How does an antibody grip a surface where long, positively charged side chains crowd around a few greasy ones? That is the problem posed by this site on a Thermoprotei protein containing a type IV restriction endonuclease Mrr domain. Every structure and binding effect described here is computed, with none measured.

Target: MPKRRGSRLEDLVASRYRKAGYDVRKHLITDMGEIDVFSRRNRKRFAIEVKSGKQTLTSTDVWKHIRKSRSLRAKPKFIVGPNVKFTSKARSIAKELGVSIMRLKFSRRKGRK

Starting antibody Fv: VH: EVQLVESGGGLVQPGGSLRLSCAASGFTFSRYAMTWVRQAPGKGLEWVSVINWDGDTDYADSVKGRFTISRHNSKNTLFLQMNSLRAEDTAVYYCARVGDLQQFDVWGQGTTVTVSS VL: DIQMTQSPSSLSASVGDRVTITCRASQSINLWLNWYQQKPGKAPKLLIFAARHLHTGAPSRFSGSGSGTDFTLTISSLQPEDFATYYCQQNYLYSPYTFGQGTKLEIK

Here is the predicted structure of the unmutated complex.
Amino acid sequence: MPKRRGSRLEDLVASRYRKAGYDVRKHLITDMGEIDVFSRRNRKRFAIEVKSGKQTLTSTDVWKHIRKSRSLRAKPKFIVGPNVKFTSKARSIAKELGVSIMRLKFSRRKGRK
Amino acid sequence: EVQLVESGGGLVQPGGSLRLSCAASGFTFSRYAMTWVRQAPGKGLEWVSVINWDGDTDYADSVKGRFTISRHNSKNTLFLQMNSLRAEDTAVYYCARVGDLQQFDVWGQGTTVTVSS
Amino acid sequence: DIQMTQSPSSLSASVGDRVTITCRASQSINLWLNWYQQKPGKAPKLLIFAARHLHTGAPSRFSGSGSGTDFTLTISSLQPEDFATYYCQQNYLYSPYTFGQGTKLEIK
């Protein structure tokens, strides 16, 4: 059975944080919506939005994730696939508010080129 | 309407103990971090302690080891247990709700603690 | 610890004046700064969060600006009900939360 692309990337992210010693919950429900991956280790908390496919994230999307993350006293992160873009306003807000954005690549055959 | 009401303040001798309560209404208490902030007479605001939605806590260095923040979610109540009280703990104590962006968006009216011989 | 320093400590102004109050952080806090208003004998009220976002119900004559270490609260046209003490507060790394010492705004 094919898995949804976001579900597979979410599983990879969750596995990486568990391997690093974090307690991890996927699909944590909040009043502001769902957190894709929530990880916790001592006082370090991350709320991670995982995006894949071809899409563009706006400043509204970034603010929504910031609100969800900070309501849980968690540091906001985005982990995104290679075809996910951010508007210039979204990138500016993320930088100004200290939101980590990590871009993952899926193929090593394209890494040198 | 979102409301916070503090109680339990009073006069206490140095070295004594006191327990403050904060009754919350008009919102889903268990979903929010809650905090205590104090203000000594004629002075500014000083953060005291915070308790997260999952029970995790933090304290200002000036009260660490002497004060304990706690919550009873089914009773919509926040507490501050204050032990080994000192004259410098004399203040109005406010409870506040910690909003979505960690701003203190709702405050009670305060309860007064006086530590004096 | 992140120290917050407000300037001035007090000022006098007339109704209708434009007033600015500054707040400086000892290190960069990005936009994670809040402003509170407190009247004598009353609890503080949130005015501004994330440096520049007006809290629901706060009058539109209040605005915030700045980022990093230097921040400003501006009242565009002072009203009689604005005479109060104003506090900035950082929430950069959640707790500890640090307040400035306050700025008392008085009627001239």

Numbering runs sequentially along each chain, and antibody residues are marked heavy or light. Each mutant is built on and compared with the baseline, the best design so far.

## Methionine in both chains

What does heavy D100M + light H53M do? Heavy D100, in CDR-H3, rests on target M32 and S71, with a backbone-to-backbone hydrogen bond to S71. Light H53, in CDR-L2, leans on target W63.

The pair is predicted to be harmless. Heavy M100 keeps the same contacts, while both light 53 and heavy L101 lose touch with W63. Neither original side chain seems essential.

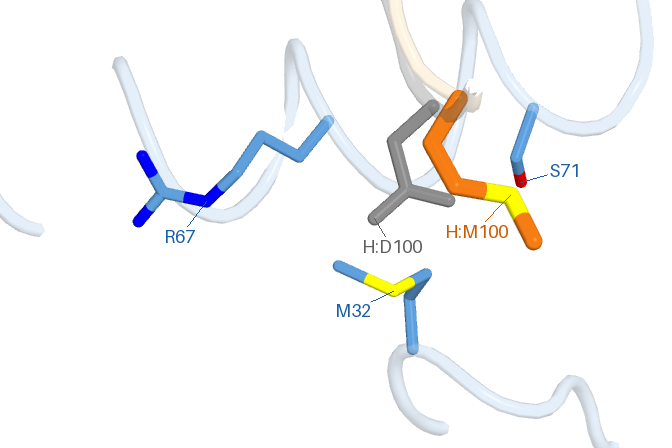
Heavy D100M near target M32, R67 and S71, with the old side chain gray, the new one orange and target residues blue. In every panel, a dashed line is a polar contact in that particular model; the description keeps to bonds found in a majority of the models.

## Valine at light 92

How does light Y92V fare? This CDR-L3 tyrosine only grazes target R70.

Predicted binding is about the same. Valine grazes R70 too, so the ring probably contributes little.

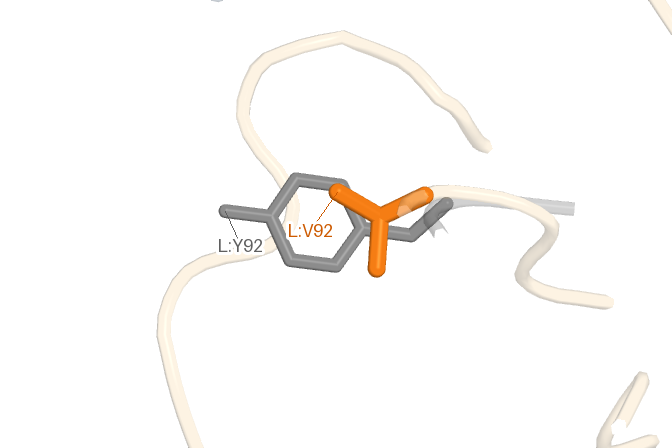
Light Y92V, with no target residue close enough to draw.

## Arginine at heavy 101

What about heavy L101R? The CDR-H3 leucine nestles against target W63, I66, R67 and R70, and its backbone hydrogen-bonds to R70.

The mutant is a far poorer predicted binder, and it cannot be placed reliably on the target. A charged group probably suits this greasy patch badly.

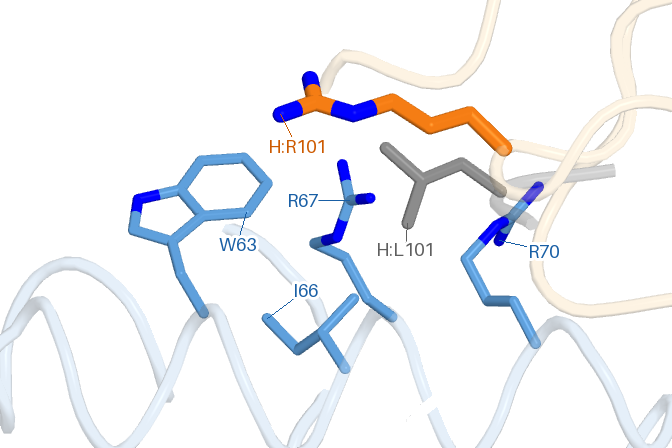
Heavy L101R with target W63, I66, R67 and R70.

## Asparagine at light 32

What follows from light W32N? The CDR-L1 tryptophan lies against target I66, R70 and L97 and hydrogen-bonds to the L97 backbone.

Predicted binding is much weaker, with no trustworthy bound arrangement. Asparagine is likely too small and polar to replace a ring that spans two helices.

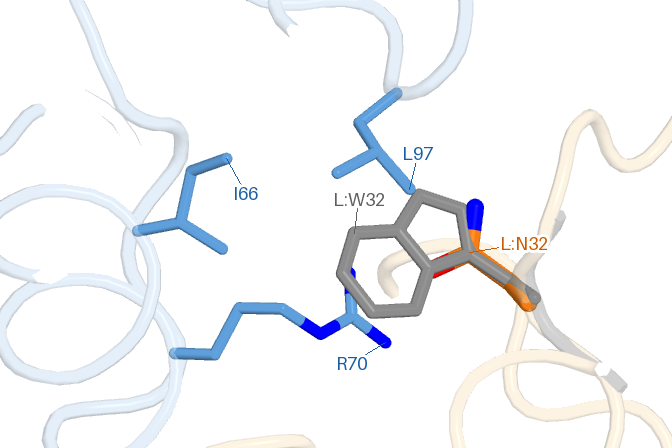
Light W32N overlaid on the baseline pose, with target I66, R70 and L97.

## Tyrosine at heavy 100

How does heavy D100Y compare? It puts a ring where aspartate meets target M32 and S71.

The predicted effect is neutral. Tyrosine keeps those contacts and reaches target D31, packing against it and forming a hydrogen bond. Extra contacts need not bring a gain.

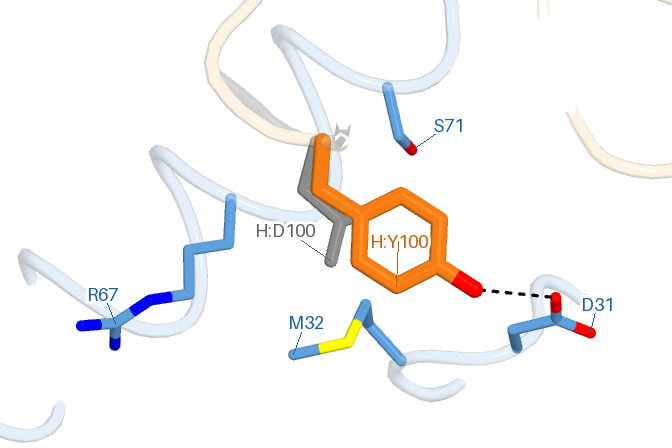
Heavy D100Y with target D31, M32, R67 and S71.

## Aspartate at light 91

What does light N91D change? This CDR-L3 asparagine hydrogen-bonds to target R70 through its backbone.

The mutant is a better predicted binder and becomes the baseline. Aspartate keeps that bond and adds a salt bridge to R70. The likely benefit is a complementary charge with almost no change in shape.

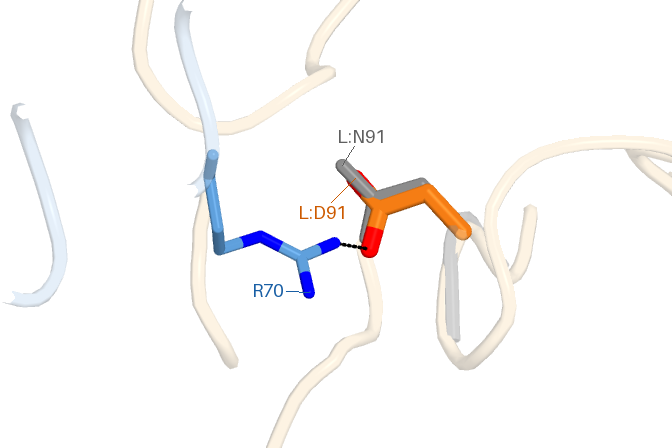
Light N91D beside target R70.

## Leucine at light 30

And light N30L? The asparagine, in CDR-L1, sits against target E96.

Predicted binding is stronger, so the mutation joins the baseline. Leucine only brushes target E96, L97 and G98, while the light Y92 backbone gains a hydrogen bond to R70. The benefit may be indirect, since leucine's own contacts hardly explain it.

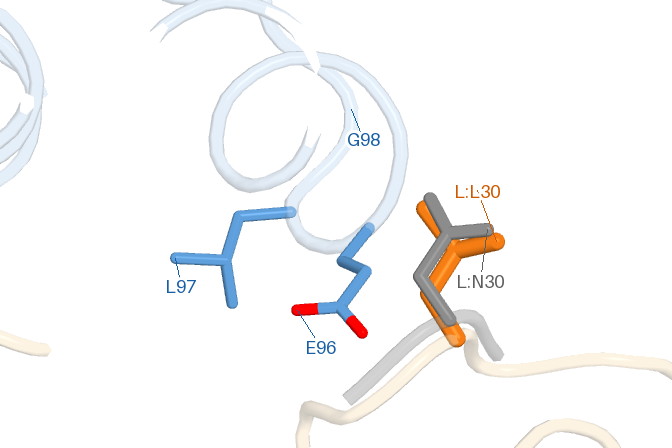
Light N30L with target E96, L97 and G98.

## Light 30 and 92 together

What happens with light L30N + light Y92W? Light L30 skims target E96, L97 and G98, and the light Y92 backbone bonds to R70.

The predicted effect is negative. The restored asparagine rests on L97, and tryptophan keeps the backbone bond. Undoing the previous gain could account for the loss, leaving tryptophan's effect unknown.

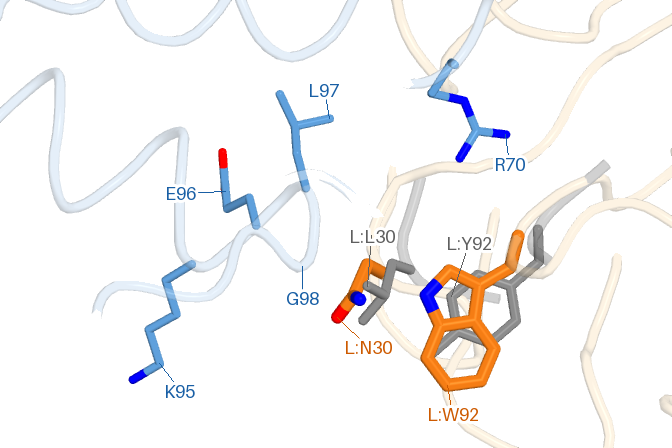
Light L30N + light Y92W with target R70, K95, E96, L97 and G98.

## Valine at heavy 100

How does heavy D100V do? A branched hydrocarbon replaces the acid beside target M32 and S71.

It is predicted to be harmless, and the baseline stays. Valine touches M32 and R67, while heavy L101 loses target I66. The backbone bond to S71 survives every substitution tried here, which may explain the tolerance.

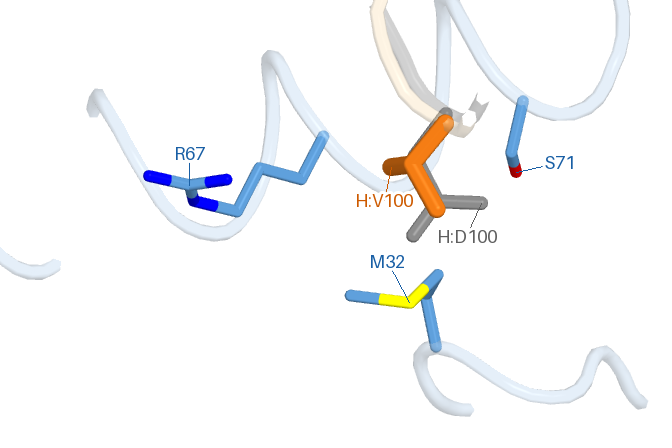
Heavy D100V with target M32, R67 and S71.

## Heavy 50 and light 53

What comes of heavy V50G + light H53N? Heavy V50, in CDR-H2, is at the fringe of target R73, and light H53 contacts target W63.

This is expected to be a much weaker binder. Neither replacement holds a contact, and heavy N52 and light S95 both lose R73. Light 53 gave up W63 earlier without harm, so glycine may be loosening the surroundings of R73, though the pairing leaves that unproven.

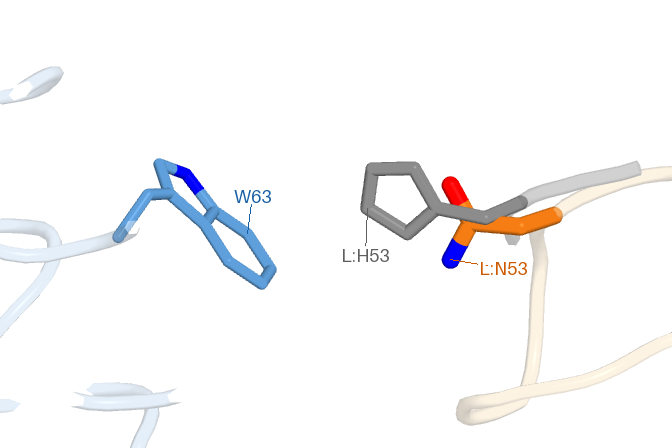
Light H53N beside target W63.

## Heavy 52 and light 93

What does heavy N52S + light L93D bring? Heavy N52, in CDR-H2, presses on target R73, while light L93, in CDR-L3, hardly reaches target K75.

The predicted effect is positive, and both mutations enter the baseline. Serine makes glancing contact with target R45 and R73, and aspartate forms a salt bridge with K75. That bridge is a plausible cause, but neither mutation is tested alone.

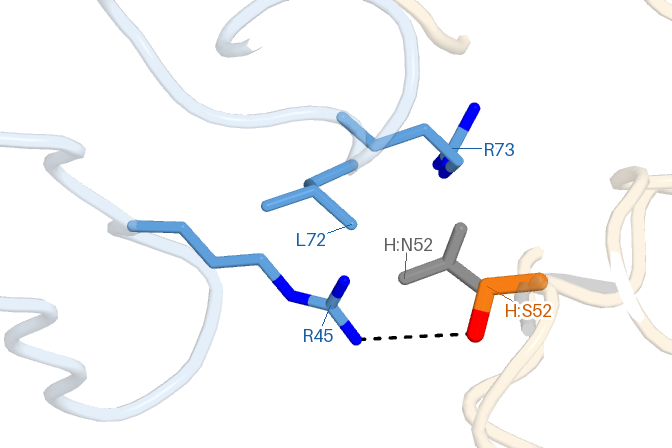
Heavy N52S with target R45, L72 and R73.

## Heavy 101 and light 31

How about heavy L101E + light L31K? Heavy L101 packs against target W63, I66 and R67, and light L31, in CDR-L1, against target E96 and L97.

The pair is predicted to be very harmful, and no dependable complex emerges. Both charges have opposite charges nearby, but losing hydrophobic packing probably costs more. The blame cannot be divided, though it echoes heavy L101R.

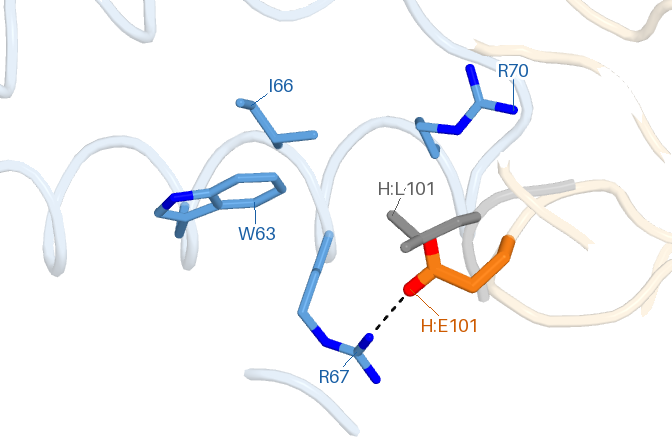
Heavy L101E with target W63, I66, R67 and R70.

## Serine at light 91

What is the effect of light D91S? The aspartate holds target R70 by a salt bridge and a backbone hydrogen bond.

Predicted binding is far weaker. Serine still hydrogen-bonds to R70, but the bridge is gone. Light D93 also loses target K75, and heavy W53 its bond to target L72, despite new bridges to R73. The charge at light 91 may help position the whole interface.

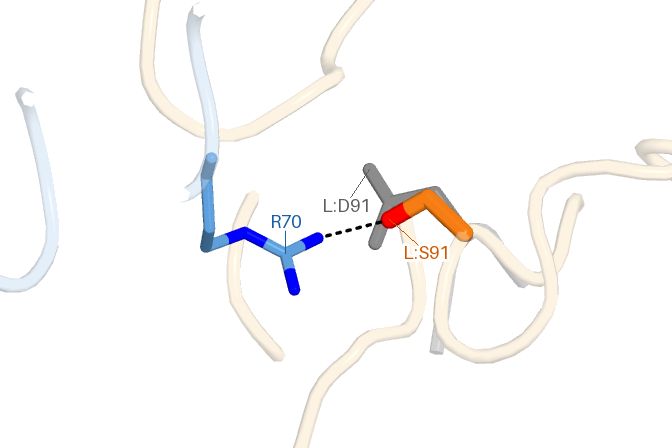
Light D91S beside target R70.

## Isoleucine at heavy 56

Where does heavy D56I lead? This CDR-H2 aspartate forms salt bridges with target R40 and R45.

Predicted binding is essentially unchanged, although isoleucine merely brushes R45. Perhaps heavy D54, which pairs with the same arginines, is enough.

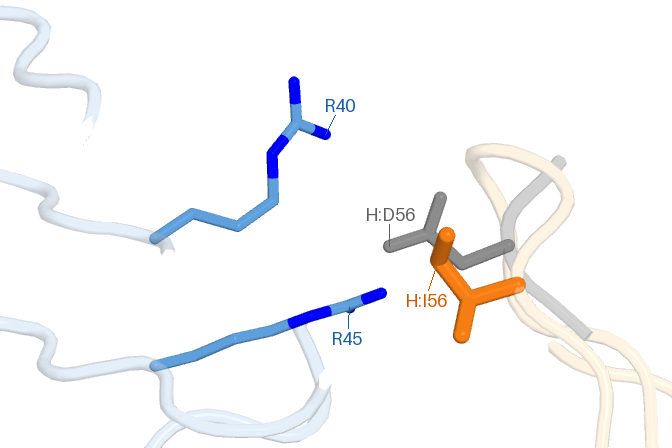
Heavy D56I with target R40 and R45.

## Heavy 54 and light 96

What about heavy D54T + light P96V? Heavy D54, in CDR-H2, bridges target R40 and R45, while light P96, in CDR-L3, has no lasting target contact.

The result is a much poorer predicted binder. Threonine holds nothing, valine grazes target R43, and the heavy D56 bridge to R45 and light D93 bridge to K75 disappear. The missing charge, a loop reshaped without proline, or both could be responsible.

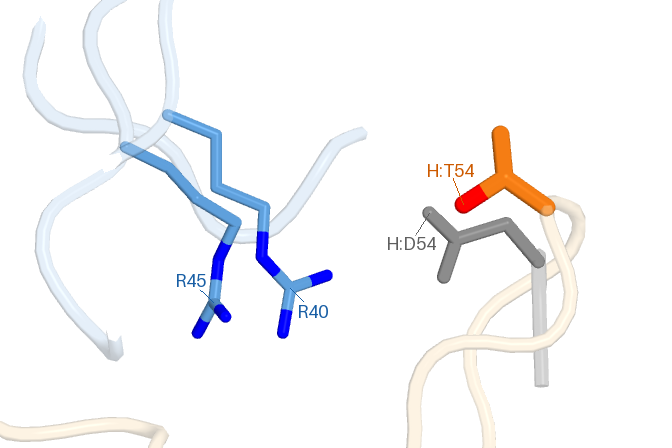
Heavy D54T with target R40 and R45.

## Methionine at light 31

How does light L31M fare? The leucine lies on target E96 and L97.

The predicted effect is negligible. Methionine keeps both contacts, presumably because it is similarly sized and can bend to fit.

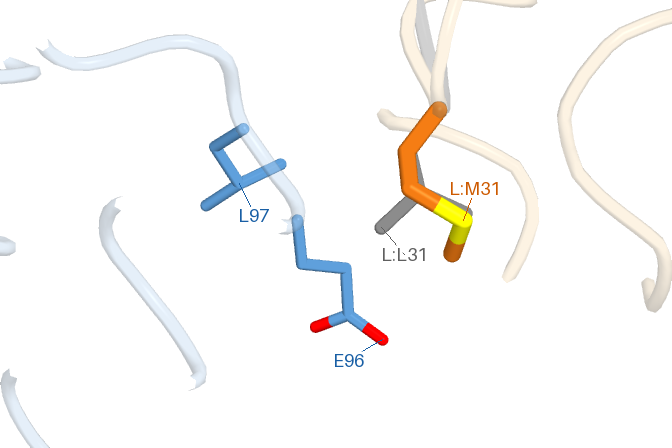
Light L31M with target E96 and L97.

## Aspartate at light 95

What does light S95D do? The CDR-L3 serine hydrogen-bonds to target R73.

The mutant is expected to be a weaker binder. Aspartate pairs with target R43 instead, and heavy D58 takes up R73. Light D93 loses K75, and the contacts of heavy W53 and D100 with target L72 and S71 are reduced. The new charge seems to pull the interface out of register.

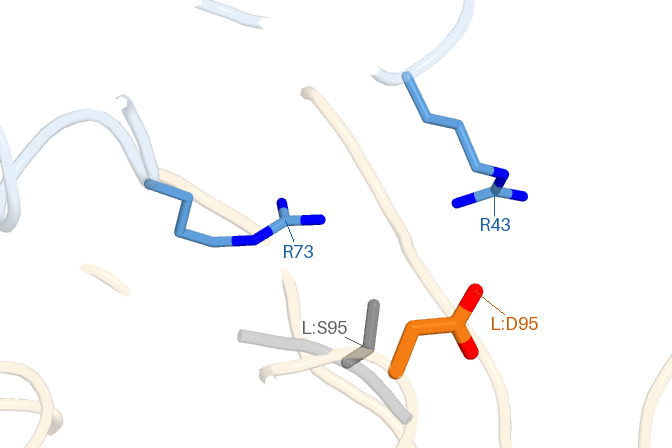
Light S95D with target R43 and R73.

## Phenylalanine at light 31

And light L31F? An aromatic ring replaces the leucine against target E96 and L97.

The predicted effect is strongly negative. Phenylalanine touches the same residues, so the contacts do not explain the drop. Its rigid bulk may fit less well than leucine or methionine.

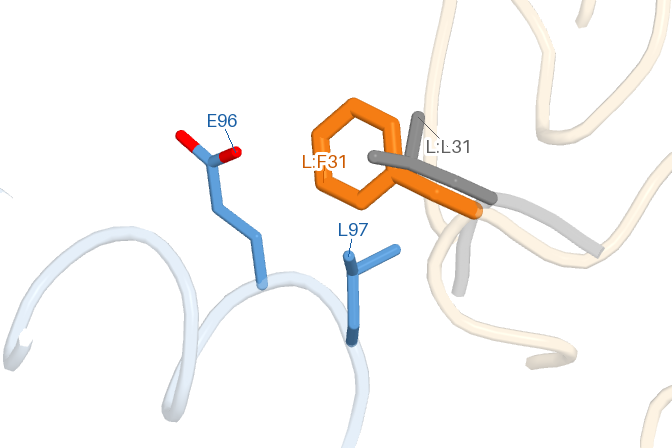
Light L31F with target E96 and L97.

## What this target wants

The best design carries heavy N52S + light N30L + light N91D + light L93D. It is a far better predicted binder than the start, with moderate confidence in its modelled interface.

Its sequence: VH: EVQLVESGGGLVQPGGSLRLSCAASGFTFSRYAMTWVRQAPGKGLEWVSVISWDGDTDYADSVKGRFTISRHNSKNTLFLQMNSLRAEDTAVYYCARVGDLQQFDVWGQGTTVTVSS VL: DIQMTQSPSSLSASVGDRVTITCRASQSILLWLNWYQQKPGKAPKLLIFAARHLHTGAPSRFSGSGSGTDFTLTISSLQPEDFATYYCQQDYDYSPYTFGQGTKLEIK

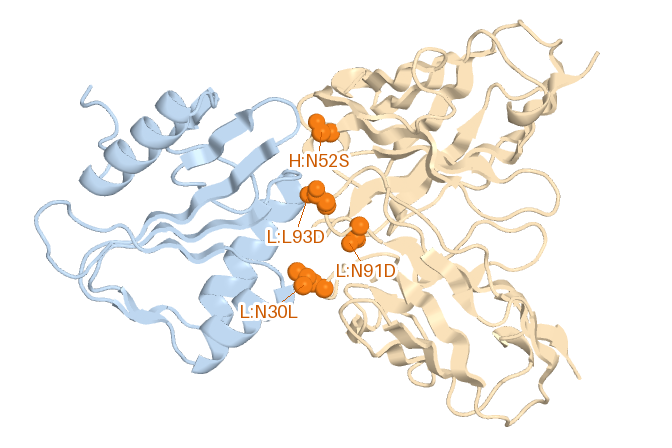
The whole final complex, with the target pale blue, the binder pale orange and side chains that differ from the start as orange spheres.

The predictions favor a hydrophobic core: leucine at heavy 101 against target W63, I66 and R67, and tryptophan at light 32 against I66, R70 and L97. Light 31 suits leucine or methionine, and light 30 prefers leucine to asparagine.

Around that core, they favor well-placed acids, most clearly light D91 facing target R70. Light D93 facing K75 and heavy D54 facing R40 and R45 look worth keeping, though their evidence comes from paired mutations. Heavy 100 and 56 tolerate change, and light 92 accepts valine.

They disfavor charge at heavy 101, a small polar residue at light 32, phenylalanine at light 31 and aspartate in place of light S95. Changing heavy V50 or light P96 also looks risky. Even on this basic surface, an added acid is predicted to help only in some positions.